The target was a serine hydrolase domain-containing protein from Poaceae, possibly a single domain of it.

Target sequence: MGSLAGGVGARRPRFLCLHGFRTSGEIMRKQVVGKWPAEVTARLDLVFADAPFPAEGKSDVHGIFEPPYYEWFQFDKGFTEYRNFDKCLAYIEELMIKEGPFDGLMGFSQGSILSGALPGLQEQVS

Starting nanobody, numbered sequentially rather than by an antibody scheme: QVQLVESGGGLVQVGGSLRLSCVVSGSVSSLVIMGWYRQAPGKRREMVADIIFNDSTSYAGSVKGRFTISRDNAKKTSYLQMNNVKPEDTGVYYCRLLSLRSYWGQGTQVTVSS

This is the structural model for those sequences.
Amino acid sequence: MGSLAGGVGARRPRFLCLHGFRTSGEIMRKQVVGKWPAEVTARLDLVFADAPFPAEGKSDVHGIFEPPYYEWFQFDKGFTEYRNFDKCLAYIEELMIKEGPFDGLMGFSQGSILSGALPGLQEQVS
Amino acid sequence: QVQLVESGGGLVQVGGSLRLSCVVSGSVSSLVIMGWYRQAPGKRREMVADIIFNDSTSYAGSVKGRFTISRDNAKKTSYLQMNNVKPEDTGVYYCRLLSLRSYWGQGTQVTVSS
């Protein structure tokens, strides 16, 4: 993380946070707040989003964190294509417009696939 | 704080029509996706229709051509026009708003009678 040069009260870096498979924005918030040092989280403006699709099956966190659980996209049975990936990306892009500006994306598990993919997709659109 | 209130549910005859409404109250930052889901007894809640920020719509195959989703952003309201209803359309209909967080209504019963 780079230095926030400038005076006291400079705007905190703002991140859109993308949760893992069959979890939620609230679950990710609890994981970050519960496990990260407070001095780190206090220096960031973290925005946690729910994925668009209700979970189609069991969640690995069932019994640990309360439902509801959501998915960003689904794999087809052949694991050759993502289902709903285009709708997922459109949703994230709209959030970045309406809730932004953001300095970056932060992803857990399935969400990290999206955070890694978005810069490459921007190159393809240009 | 954020509440979704469905209305317009009830009893409808096979082949008839019904219009459901969902009003969003409270402060939301944006109306990114609004949708309708349904749940029949003993079945999972399933997507019926949704409409996204640019007015693109999606429908479950079982309702395509019969149901129409629309919205009025000024009234923070979504509508589900149900035409040519079938017994299989019976269930509790839930509206949904996805902004940063997912919000759900309490559900409204739709019962299709012969």
């Amino acid at each position: 993380m780079g230095s926030l040069a400038g005076g006291v009260g400079a705007r905190r870096p703002r991140f859109l946070c993308l949760h893992g498979f069959r979890t939620s924005g609230e679950i990710m918030r609890k994981q970050v707040v519960g496990k990260w040092p407070a001095e780190v989280t206090a220096r960031l403006d973290l925005v946690f989003a729910d994925a668009p699709f209700p979970a189609e099956g069991k969640s690995d966190v069932h019994g640990i964190f309360e439902p509801p659980y959501y998915e960003w996209f689904q794999f087809d049975k052949g694991f050759t294509e993502y289902r709903n990936f285009d709708k997922c990306l459109a949703y994230i892009e709209e959030l970045m417009i309406k809730e932004g500006p953001f300095d970056g994306l932060m992803g857990f598990s399935q969400g990290s696939i999206l955070s890694g993919a978005l810069p490459g997709l921007q190159e393809q659109v240009s | 704080q954020v509440q979704l209130v469905e209305s317009g549910g009830g009893l409808v005859q096979v082949g008839g029509s019904l219009r459901l409404s969902c009003v969003v109250s409270g402060s939301v930052s944006s109306l990114v996706i609004m949708g309708w889901y349904r749940q029949a007894p003993g079945k999972r809640r399933e997507m019926v229709a949704d409409i996204i920020f640019n007015d693109s719509t999606s429908y479950a195959g079982s309702v395509k051509g019969r149901f129409t989703i629309s919205r009025d952003n000024a009234k923070k309201t979504s509508y589900l026009q149900m035409n040519n209803v079938k017994p299989e359309d019976t269930g509790v209909y839930y509206c949904r708003l996805l902004s940063l967080r997912s919000y759900w209504g309490q559900g409204t019963q739709v019962t299709v009678s012969s």

All structures and binding effects described here were computed, and none was measured.

## Round 1: S29F/L98R

With S29F in CDR1 and L98R in CDR3, the modelled interface deteriorated sharply from the starting baseline. Binder S29 had hydrogen-bonded to target E99, and L98 had rested against target P52 and Y91. The mutant could not be placed reliably. A charge between those two rings may have been costly, but the mutations were not separated.

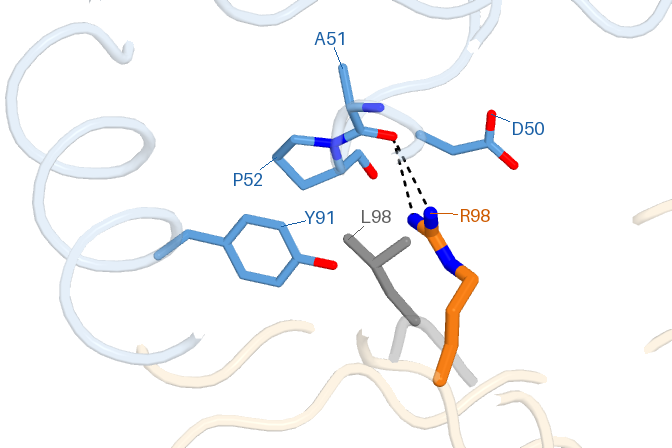
L98R near target D50, A51, P52 and Y91, with the old side chain in gray, the new one in orange and the target residues in blue. In every panel, a dashed line is a polar contact in that particular model; a bond that most other predictions lack is treated as absent in the text.

## Round 2: S102L

The CDR3 mutation S102L was predicted to be very harmful. Serine had touched and hydrogen-bonded to target Y70 while its backbone bonded to target D50. Leucine gave no dependable binding geometry, perhaps because it is bulkier and has no hydroxyl.

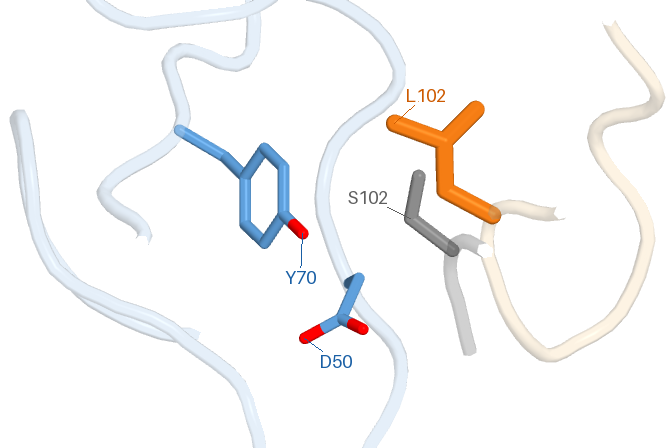
S102L beside target D50 and Y70.

## Round 3: R96L

R96L, in CDR3, had a negative predicted effect. Arginine had hydrogen-bonded to the backbone of target P52, whereas the shorter, nonpolar leucine found no lasting contact. Losing that bond probably contributed.

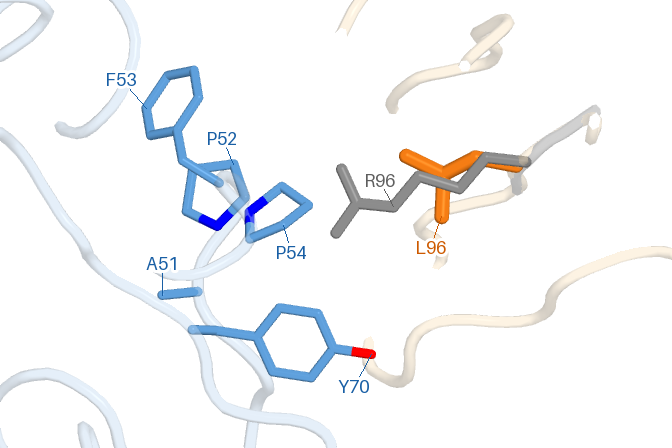
R96L with target residues A51 to P54 and Y70.

## Round 4: S99P

The modelled interface deteriorated greatly with S99P in CDR3. The position kept its backbone hydrogen bond to target Y91, but binder S102 lost its bond to target Y70. Proline restricts the backbone and may have strained the rest of the loop.

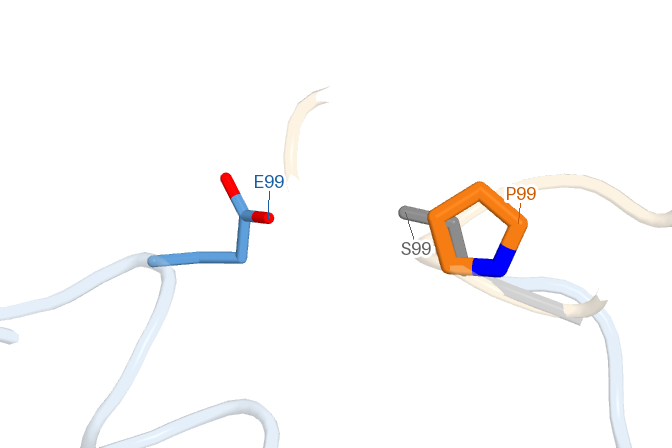
S99P near target E99.

## Round 5: L98I/L100F

The predicted effect of the CDR3 pair L98I/L100F was strongly negative. Binder L98 had contacted target P52 and Y91, while L100 had nestled among target V47, A49, L95 and E99 and bonded backbone to backbone with target D50. No trustworthy complex emerged for the mutant. Either altered shape could have spoiled the fit.

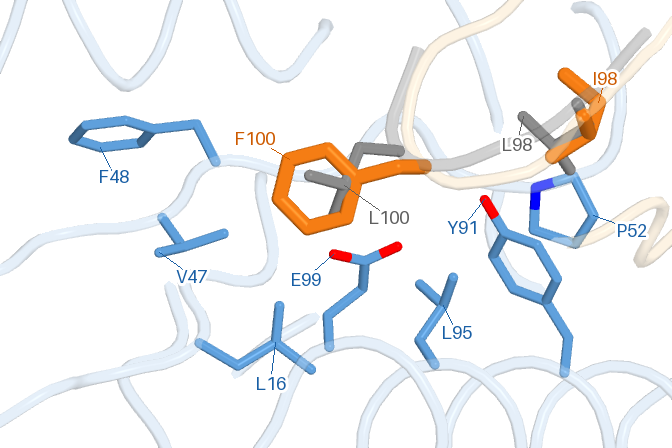
L98I/L100F amid target residues including V47, P52, Y91 and L95.

## Round 6: S29R

S29R, in CDR1, was predicted to be harmless but no gain, so the baseline stayed. The hydrogen bond to target E99 gave way to simple contact with the same residue, suggesting that serine's bond was replaceable.

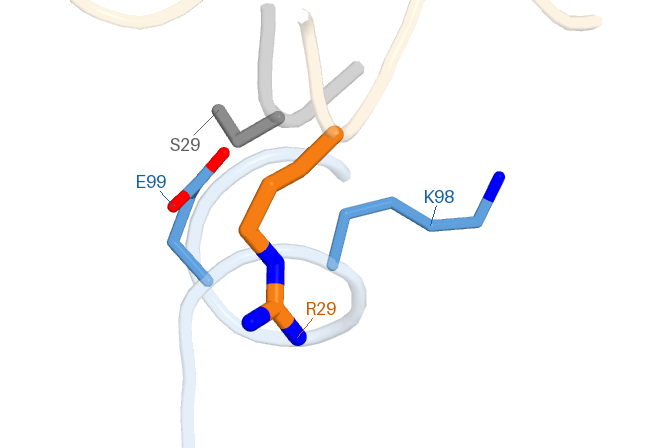
S29R beside target K98 and E99.

## Round 7: R96W

R96W made the modelled interface deteriorate. Tryptophan lay against target P52 but lacked arginine's hydrogen bond to its backbone. Contact from a broad ring was apparently a poor substitute for a flexible polar side chain.

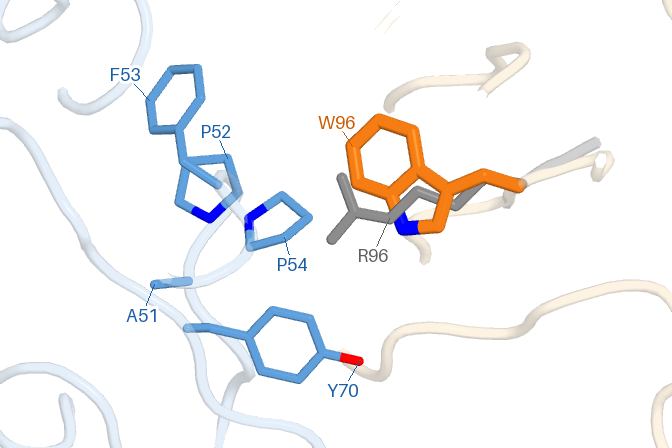
R96W facing target A51 to P54 and Y70.

## Round 8: D50Q

D50Q, in the binder's CDR2, was predicted to be highly harmful. Neutral glutamine gave up the salt bridge to target K87 and touched target F53 instead. Binder I33 gained contact with target P52, while framework W104 lost both its contact with target P54 and its hydrogen bond to target Y70. That wider rearrangement may have mattered more than the salt bridge itself.

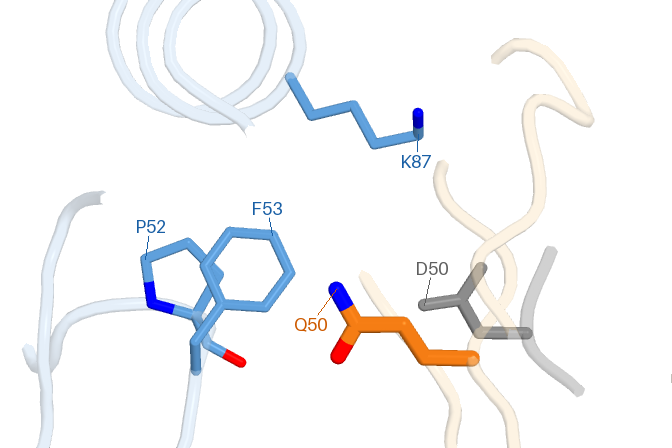
Binder D50Q with target P52, F53 and K87.

## Round 9: L98I

On its own, L98I had a negative predicted effect. Isoleucine still met target P52 and Y91, and binder R96 even gained contact with target P54, so the contacts did not explain the result. Branching closer to the backbone may have suited CDR3 less well.

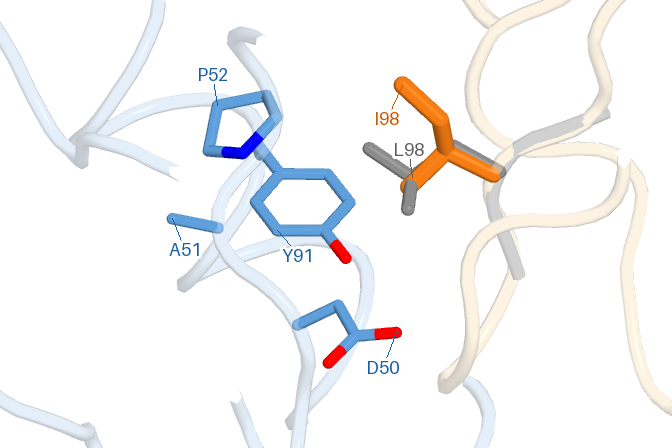
L98I near target D50, A51, P52 and Y91.

## Round 10: S29R/D50E

The predicted effect of S29R/D50E was neutral, and the pair was not kept. Binder R29 formed a salt bridge with target E99 but approached the similarly charged target R14. Binder E50 lost the bridge to target K87, and I33 left target Y91. In CDR3, L100 and R101 picked up interactions with target F48, and R101 also met target D50. Gains and losses may have cancelled.

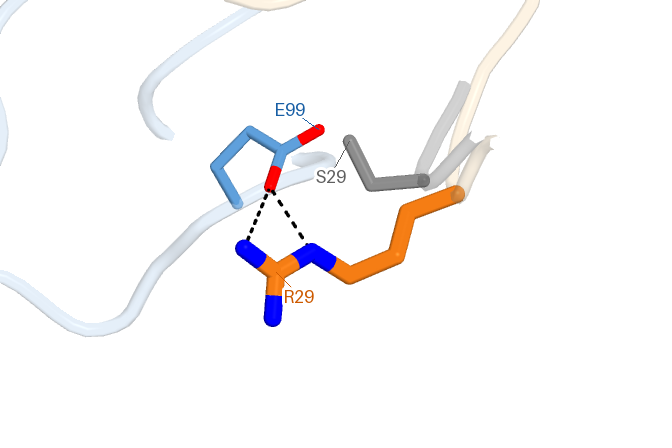
S29R next to target E99.

## Round 11: I33F/F53Y

I33F in CDR1 together with F53Y in CDR2 was predicted to be harmful. Binder residue 33 traded target Y91 for target P52, F53 and K87, while binder residue 53 stayed on target A90 and E94. Touching more residues did not make a better interface, and neither mutation could be singled out.

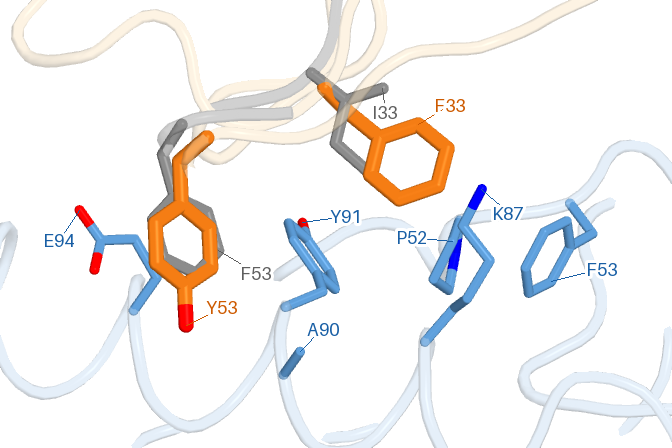
Binder I33F/F53Y among target P52, F53, K87, A90, Y91 and E94.

## Round 12: F53W

With F53W in CDR2, the modelled interface improved, and this design became the baseline. Tryptophan kept the contacts with target A90 and E94, reached Y91 and hydrogen-bonded to E94. Its larger ring, which carries an NH donor, probably suited this partly polar helix face.

Binder R101 also gained interactions with target G25 and F48. The improvement came although binder V32 left target E94, I33 left target Y91, and binder D50 lost its salt bridge to target K87.

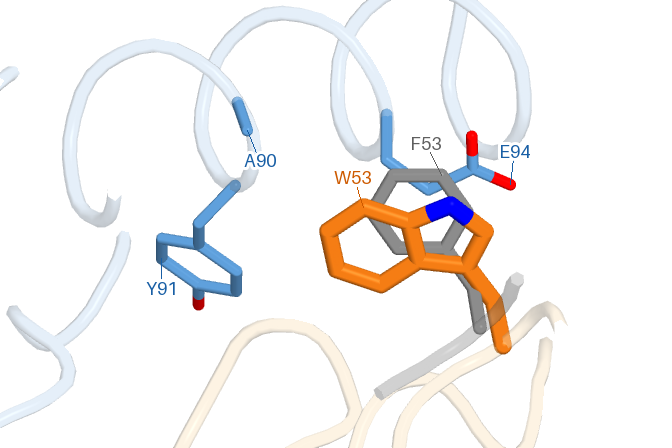
Binder F53W against target A90, Y91 and E94.

## Round 13: V32L

V32L, in CDR1, was predicted to be helpful and joined F53W in the baseline. Valine had touched only target Y91, whereas leucine also reached L95 and K98. The extra carbon likely let it cover more nonpolar surface along successive helical turns.

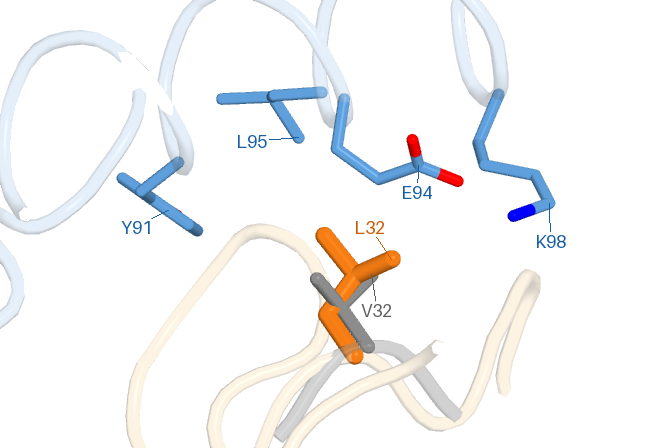
V32L alongside target Y91, E94, L95 and K98.

## Round 14: S102L

On the V32L/F53W baseline, S102L had a strongly negative predicted effect. Leucine kept the backbone bond to target D50 and touched target P52 and Y70, but the hydrogen bond to Y70 disappeared. Neighbouring binder R101 also drew away from target G25, E26 and R29. As in round 2, the site seemed to prefer a small polar residue.

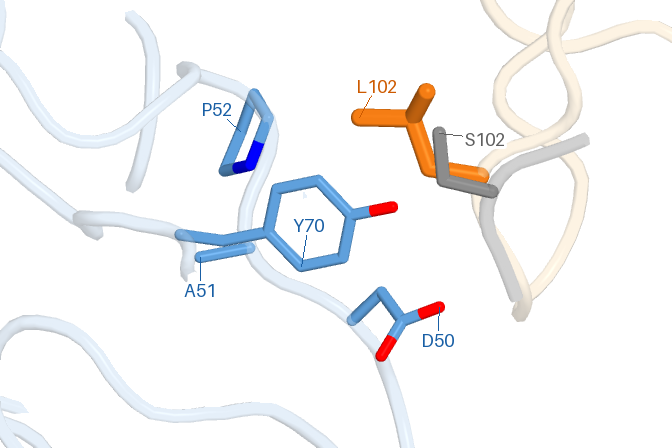
S102L with target D50, A51, P52 and Y70.

## Round 15: S30G/R96Y

The modelled interface deteriorated under S30G/R96Y, spanning CDR1 and CDR3. Glycine lost serine's contact with target K98, while tyrosine retained a hydrogen bond to the backbone of target P52. Binder D50 regained its bridge to target K87, but R101 lost packing against target G25, E26 and F48. The losses may have dominated, though each mutation's share was unclear.

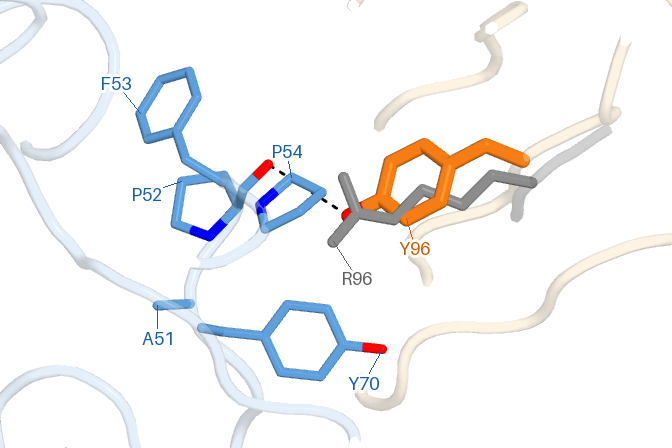
R96Y beside target A51 to P54 and Y70.

## Round 16: R96Y

R96Y alone was predicted to be harmful, so S30G was not needed for a decline. Here tyrosine only grazed target A51 and P52 in place of arginine's hydrogen bond, and binder S102 lost its bond to target Y70. A rigid ring may have fitted poorly whether or not its hydroxyl found a partner.

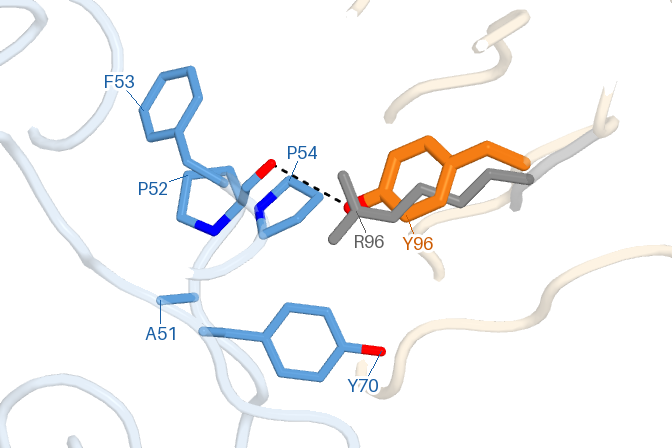
R96Y near target A51, P52, F53, P54 and Y70.

## Round 17: R96L

Applied to the V32L/F53W baseline, R96L again had a negative predicted effect. Leucine lost the bond to target P52 and made no persistent contact. Binder I33 regained target Y91, but S102 lost its hydrogen bond to target Y70, hinting that arginine also helped position the surrounding loop.

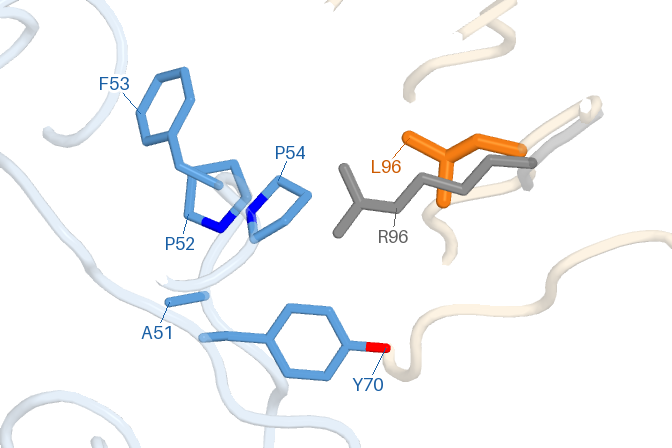
R96L facing target A51 to P54 and Y70.

## Round 18: S99G/L100T

The predicted effect of S99G/L100T in CDR3 was positive, and both mutations entered the baseline. Binder S99 had only brushed target Y91, L95 and E99, whereas G99 made a backbone hydrogen bond to Y91. T100 gave up leucine's contacts with target V47, F48 and L95, kept A49 and the backbone pairing with target D50, and added its own backbone bond to Y91.

Framework R44 gained a bond to the backbone of target A55, and binder L32 lost target K98. Smaller residues may have let the loop backbone settle more favorably, but neither mutation was tested alone.

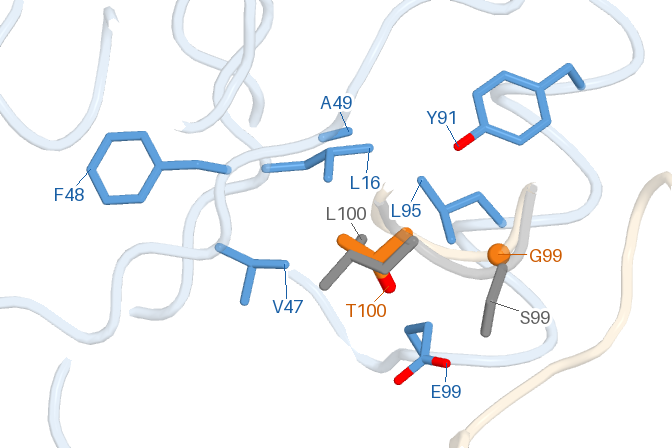
S99G/L100T with target residues including V47, F48, A49, Y91 and L95.

## The resulting design

The best design was V32L/F53W/S99G/L100T. Its interface was modelled with confidence and was greatly improved over the start.

Final sequence: QVQLVESGGGLVQVGGSLRLSCVVSGSVSSLLIMGWYRQAPGKRREMVADIIWNDSTSYAGSVKGRFTISRDNAKKTSYLQMNNVKPEDTGVYYCRLLGTRSYWGQGTQVTVSS

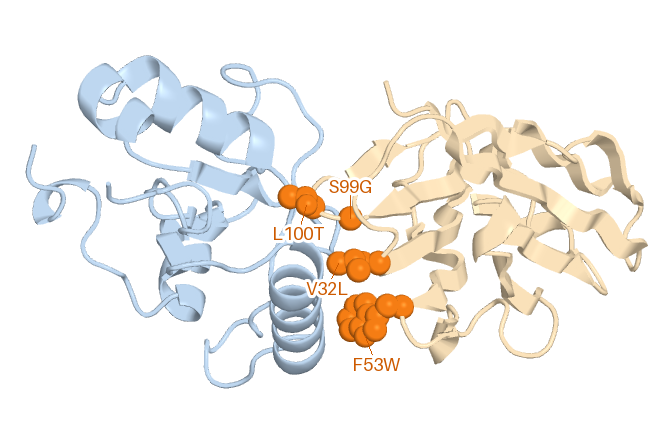
The whole final complex, with the target in pale blue, the binder in pale orange and the side chains that differ from the start as orange spheres.

## What the predictions favored

Against the target's helical face from A90 to L95, the predictions favored larger hydrophobic side chains at two binder positions: tryptophan at 53 and leucine at 32. Leucine was preferred to isoleucine at binder 98, between target P52 and Y91. Binder S29 and S30 hydrogen-bonded to target E99 in the final model, and position 29 had also tolerated arginine.

Along target F48 to P54, the favored CDR3 relied heavily on hydrogen bonds involving backbone atoms. It had arginine at 96 reaching target A51 and P52, the compact G99/T100 pair bonding to target Y91 and D50, and serine at 102 engaging target D50 and Y70. Binder R101 and framework Y37, R44 and W104 also made contacts but were never varied.

The predictions disfavored leucine or the tested aromatics at binder 96, proline at 99, leucine at 102 and glutamine at 50, although the salt bridge from position 50 appeared dispensable. They also argued against S29F/L98R, L98I/L100F and I33F/F53Y as pairs. Added bulk was predicted to help at selected sites facing the helix, while CDR3 fared best with its polar interactions preserved.